# Tracing a minibinder's interface with a bacterial DUF1844 domain-containing protein

The target is a bacterial DUF1844 domain-containing protein, or possibly one domain of it.

Target sequence: MADQDSNLPQKAPSVYDHIAMMIQQMAHVCWAKLGLQPDTITGKLEQNLEEAKVAIDVVASLVRVLEPQLDEEDRRQLQGMLRDLRLNFVQKSTEASS

Starting minibinder: EERRVRRFFRRRYARFFLRLYRRLARLYAENGGDPGLTEFFYSLLDSFESALKEAEENGLDEEEVAEIFFFLNRVFFKFYYRFFINPP

All structures and binding effects described here were computed, and none was measured.

## The binder's first and third helices

The first mutant carried R10→M, in helix 1 of the binder, where the arginine had made no steady contact with the target. In the prediction, R10→M seemed to enhance affinity. The methionine found no steady partner either, and binder N31 stopped packing against target P9, so the contacts did not explain the gain. This mutant became the parent, the best design so far and the basis for further changes.

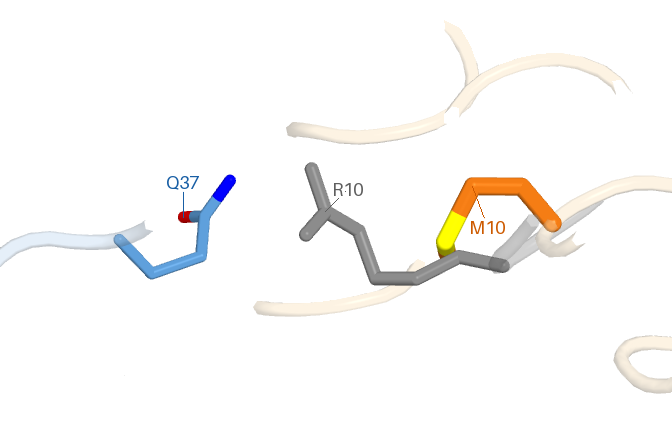
R10→M near target Q37, with the old side chain in gray, the new one in orange and the target in blue. The close-ups each come from a single predicted structure, whose polar contacts are dashed; some don't hold up in repeat predictions, and the text doesn't count them.

Further along helix 1, R23→Y replaced an arginine that formed a salt bridge with target D17. Engineered into the parent, it was predicted to loosen binding severely, and no reliable pose emerged. Tyrosine has no positive charge to offer an aspartate, so the missing ion pair was a likely cause.

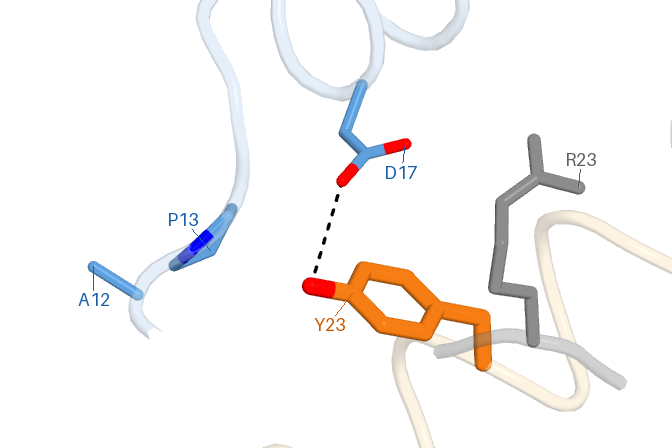
R23→Y with target A12, P13 and D17.

In helix 3, Y80→M removed a tyrosine that hydrogen-bonded to target H18 and packed against both H18 and M21. Of the two designs, the parent was by far the better predicted binder. The mutant could not be placed on the target with confidence. Methionine is hydrophobic, but it lacks both the flat ring and the hydrogen-bond donor, and either might have mattered.

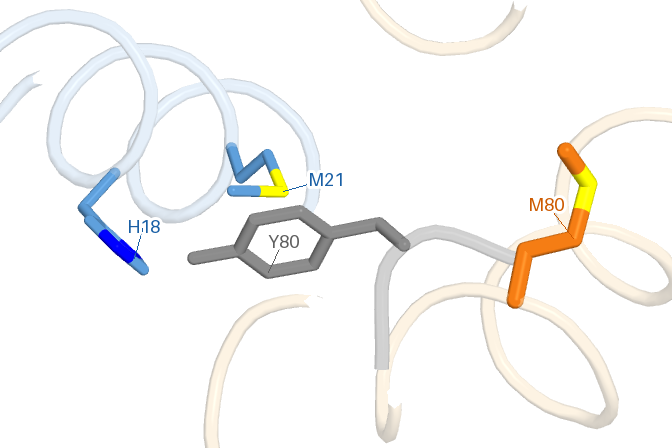
Y80→M with target H18 and M21.

## The middle of helix 1 and its surroundings

R15→N + F17→M + R19→K altered three helix 1 residues. R15 had only grazed target Q77, F17 had packed against target Q24, L78 and M81, and R19 had formed a salt bridge with target D74. The predicted verdict was a loss. The lysine kept the salt bridge and the asparagine still grazed Q77, but the methionine retained only Q24. The pose shifted, and binder L20 and L24 lost target D17 and P13, respectively. Reduced packing was a plausible cause, although this mutant could not separate the three changes.

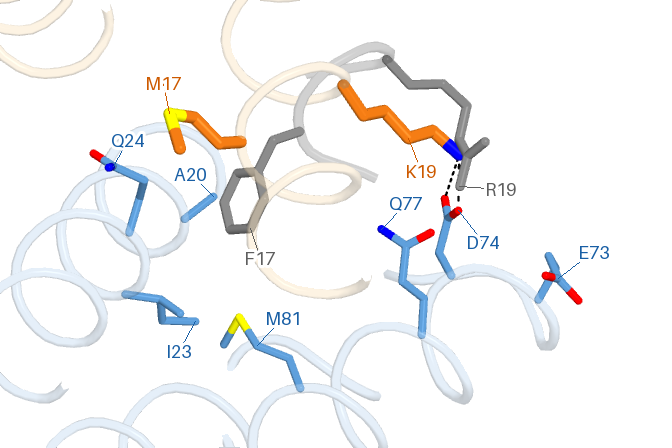
F17→M and R19→K with target A20, I23, Q24, E73, D74, Q77 and M81.

The next mutant was E1→S + L27→I + R74→Q. In the parent, E1 in the N-terminal loop and R74 in helix 3 had no steady partners, while L27 in helix 1 packed against target P13. With these changes, binding was expected to increase. The serine stayed free, but the isoleucine lay along target K11, A12 and P13, and the glutamine packed against target H28. Either new contact area could have helped, and no change could be credited alone. All three were carried forward in the new parent.

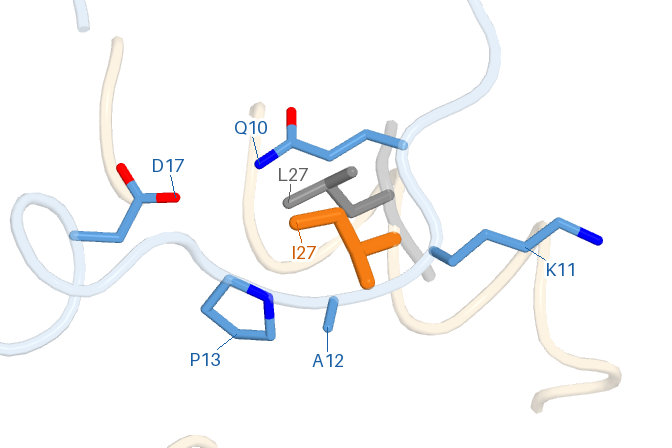
L27→I with target Q10, K11, A12, P13 and D17.

R15→N was then tried alone, at the arginine that brushed target Q77. It seemed to leave predicted affinity intact, and the parent was retained. The asparagine made the same glancing contact, suggesting that this position contributed little. Binder R19 lost a hydrogen bond it made to target Q77 in the parent, at no evident cost.

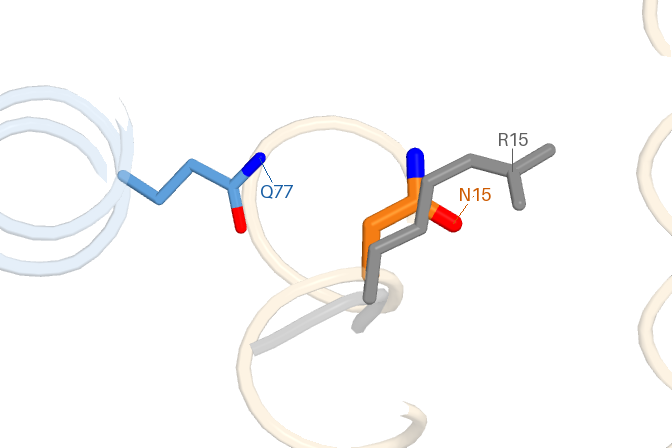
R15→N with target Q77.

F17→M was also tried alone, removing the ring that lay against target Q24, L78 and M81. Introduced into the parent, it loosened modelled binding sharply. Again the methionine kept only Q24. Binder V5 and F9 picked up target W31, and F9 also reached M81, but these contacts apparently could not compensate. A flexible chain probably filled this hydrophobic patch less well than a broad ring, which may also explain the earlier triple mutant's loss.

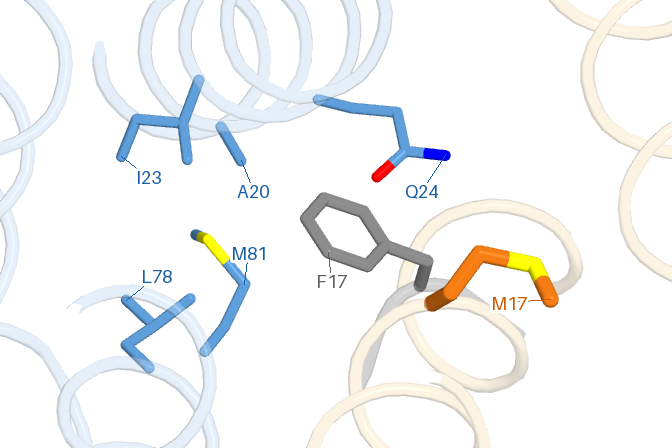
F17→M with target A20, I23, Q24, L78 and M81.

Y80→V returned to the helix 3 tyrosine that held target H18 and M21. Between parent and mutant, the prediction strongly favored the parent. Valine made no steady contact, although neighboring binder Y81 now packed against M21. It was probably too short to reach, and like methionine it offered neither a ring nor a side-chain hydrogen bond.

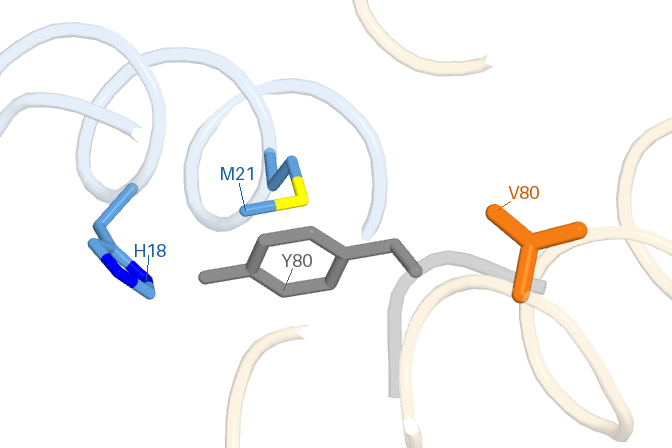
Y80→V with target H18 and M21.

F17→I put a branched side chain in place of the phenylalanine spanning target Q24, L78 and M81. The computed result was a loss, though a smaller one than with methionine alone. Isoleucine likewise touched only Q24, while binder F9 moved onto M81. Both aliphatic replacements had missed L78 and M81, which suggested that the site needed the ring's reach as well as its hydrophobicity.

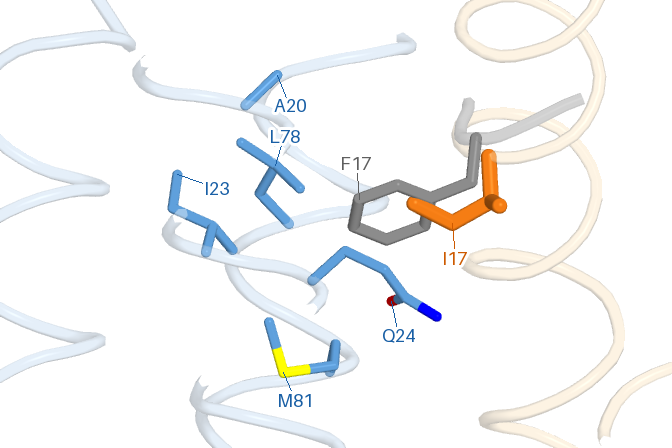
F17→I with target A20, I23, Q24, L78 and M81.

## Near the target's Q37 and M81

F70→Y added a hydroxyl to a helix 3 ring that packed against target W31 and Q37. Binding was expected to stay level with the parent, which was kept. The tyrosine retained Q37, traded W31 for H28 and hydrogen-bonded to the backbone of target P38. A new hydrogen bond need not bring a gain, since polar groups give up bonds to water in forming it.

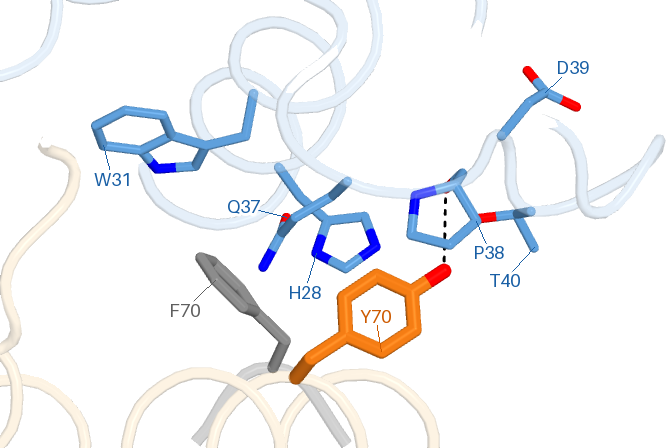
F70→Y with target H28, W31, Q37, P38, D39 and T40.

R6→F + Y13→T + R19→K lay entirely in helix 1. R6 had skimmed target D84, L87 and N88, Y13 had packed against target Q77 and M81, and R19 had bonded to target D74 and Q77. The combination seemed to leave modelled affinity about the same, and was not adopted. In a shifted pose, the phenylalanine met target Q37, the threonine kept M81 and the lysine kept the D74 salt bridge. Binder F17 lost L78 and M81, perhaps offset by new packing from binder F9 on target A27 and M81. Losing those F17 contacts was therefore not always costly.

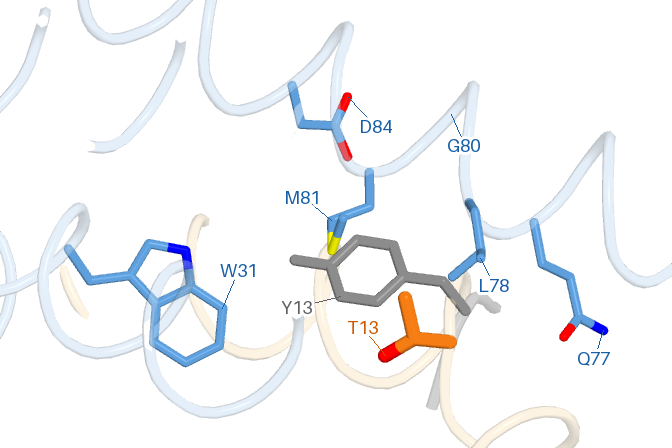
Y13→T with target W31, Q77, L78, G80, M81 and D84.

R3→A + Y13→F + Q74→L touched three separate regions. Loop residue R3 had made a backbone hydrogen bond to target Q91, Y13 had rested on target Q77 and M81, and Q74 on target H28. Built into the parent, the changes were predicted to weaken binding greatly. The alanine had no steady contact, the phenylalanine kept only M81, and the leucine barely reached H28 and T40. Binder F17 also lost M81. Several small losses may have added up, but none could be singled out.

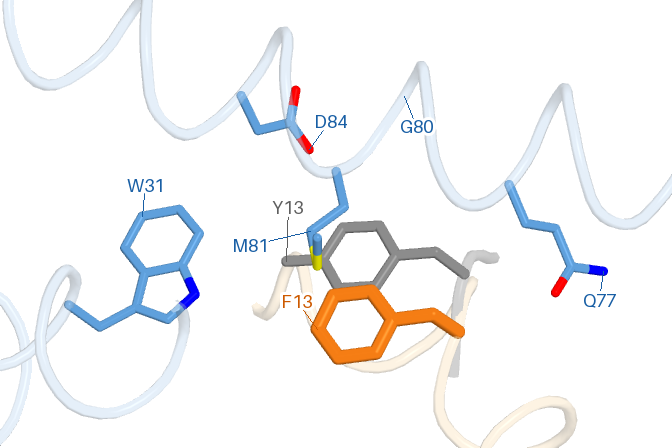
Y13→F with target W31, Q77, G80, M81 and D84.

## Around the target's M21, Q24 and Q77

Y21→L replaced a helix 1 tyrosine that packed against target M21 and hydrogen-bonded to target Q24. Of the pair, the parent was much the stronger predicted binder, and the mutant had no dependable pose. Leucine is shorter and has no hydroxyl, so it probably could not serve both partners.

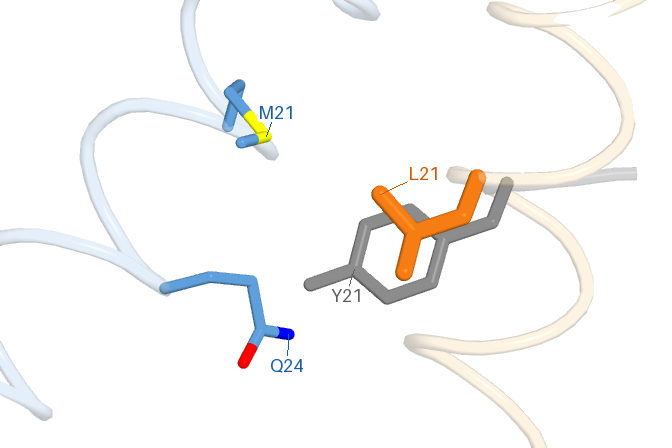
Y21→L with target M21 and Q24.

F16→M altered a helix 1 residue that packed against target A20, D74, Q77 and L78 and made a backbone hydrogen bond to Q77. The predicted verdict was a large loss. Methionine touched target L70, D74 and L78 but gave up A20 and Q77, and binder F17 slipped off target M81. The rigid ring had probably both filled its own site and helped seat its neighbor.

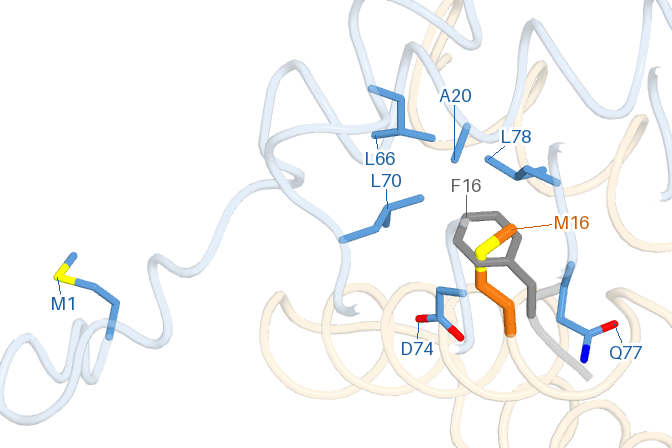
F16→M with target M1, A20, L66, L70, D74, Q77 and L78.

R12→S + Y13→N + R15→N put small polar residues into helix 1. Both arginines had only grazed target Q77, while Y13 had packed against Q77 and M81. Binding was expected to remain comparable, and the parent stayed. N13 kept M81, N15 still brushed Q77, and S12 lightly touched target Q77, G80, M81 and D84. As with the threonine combination, position 13 apparently could do without a ring.

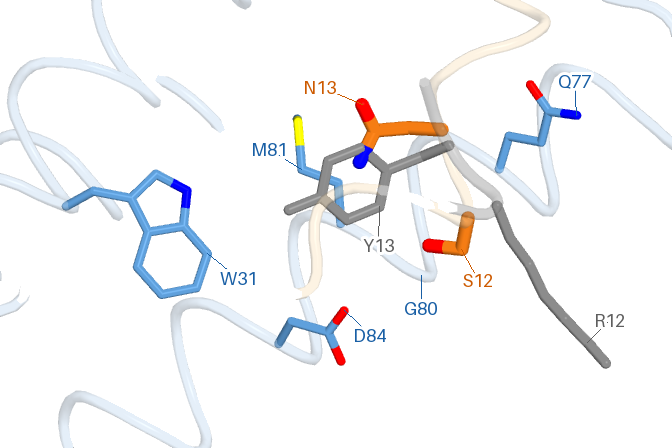
Y13→N and R12→S with target W31, Q77, G80, M81 and D84.

## The rim of helix 1 and the face toward D17 and H28

R6→Y replaced the arginine that skimmed target D84, L87 and N88. It seemed to preserve predicted affinity, and the parent was unchanged. The tyrosine made no steady contact, consistent with a peripheral position that had little to lose.

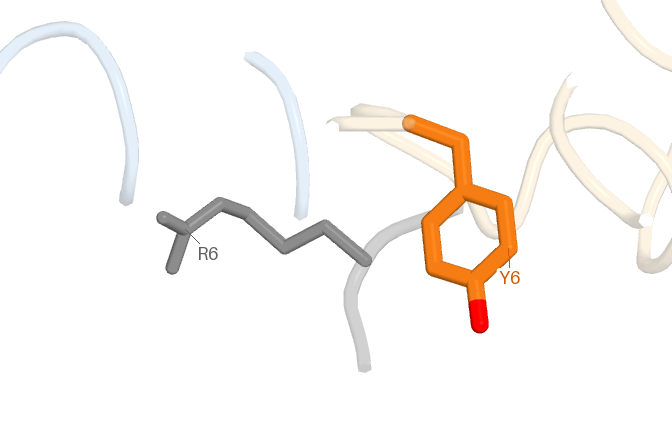
R6→Y, with the old binder laid onto the new pose and no target residue close enough to draw.

R15→L + N73→S + Y80→W involved both contacting helices. R15 had grazed target Q77, N73 had packed against target Q24 with a backbone hydrogen bond, and Y80 had held target H18 and M21. Added to the parent, the set maintained modelled binding and was not carried forward. The leucine still grazed Q77, while the serine kept Q24 and added packing and a hydrogen bond to target H28. Tryptophan reproduced the tyrosine's contacts. Unlike methionine and valine, it has a ring and a hydrogen-bond donor, which probably explains the tolerance, although it was never tried alone.

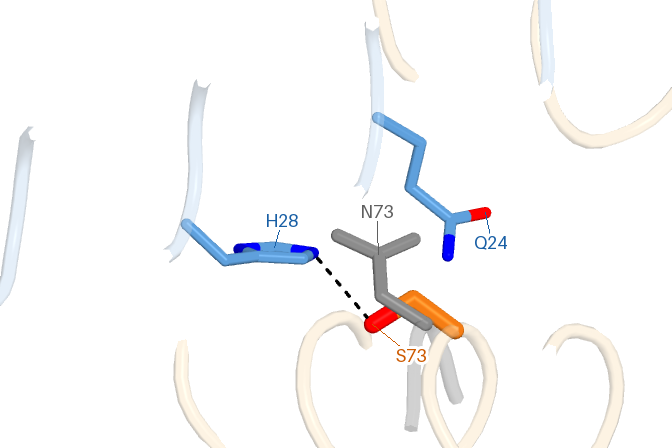
N73→S with target Q24 and H28.

L20→E changed a helix 1 leucine that packed against target D17, A20 and M21. Here the parent was the better predicted binder by a wide margin. The glutamate lost M21 and brought its negative charge close to D17. Repulsion and the loss of hydrophobic packing probably both contributed.

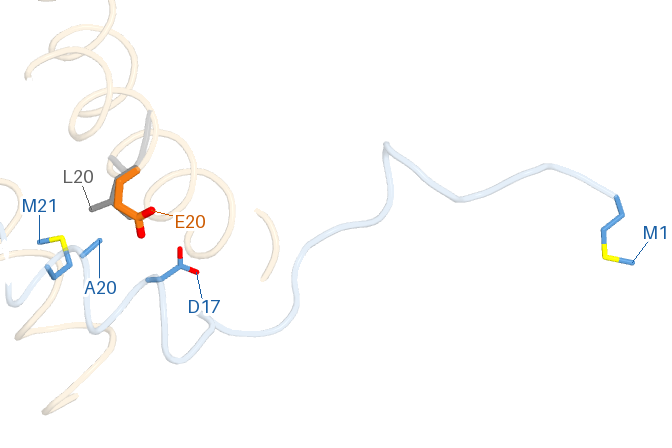
L20→E with target M1, D17, A20 and M21.

## What the target asks of a binder

The best design overall carried E1→S + R10→M + L27→I + R74→Q. Its predicted binding was far better than the starting design's, and its interface was modelled with confidence. In this complex, binder M10 packed against target W31.

Final sequence: SERRVRRFFMRRYARFFLRLYRRLARIYAENGGDPGLTEFFYSLLDSFESALKEAEENGLDEEEVAEIFFFLNQVFFKFYYRFFINPP

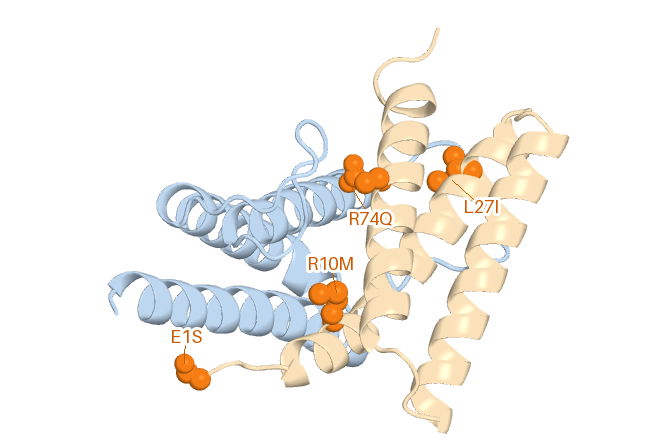
The whole final complex, with the target in pale blue, the binder in pale orange and the side chains that differ from the start as orange spheres.

The predictions favored an aromatic and hydrophobic core. Binder F16 and F17 covered the target surface around A20, L78 and M81, while binder L20 sat against target A20 and M21. Near target M21, rings that could also hydrogen-bond were preferred: tyrosine at binder position 21 for target Q24, and tyrosine or possibly tryptophan at position 80 for target H18.

Positive charges faced the target's aspartates, with binder R23 opposite D17 and arginine or lysine at position 19 opposite D74. Binder I27 along target K11 to P13 and binder Q74 against target H28 were favored as part of a combination. Binder positions 6, 12, 13, 15, 70 and 73 accepted some substitutions, several only tested together, without predicted gain.

The predictions argued against aliphatic replacements for the rings at binder positions 16, 17, 21 and 80, against giving up R23, and against placing an acid at position 20 beside target D17.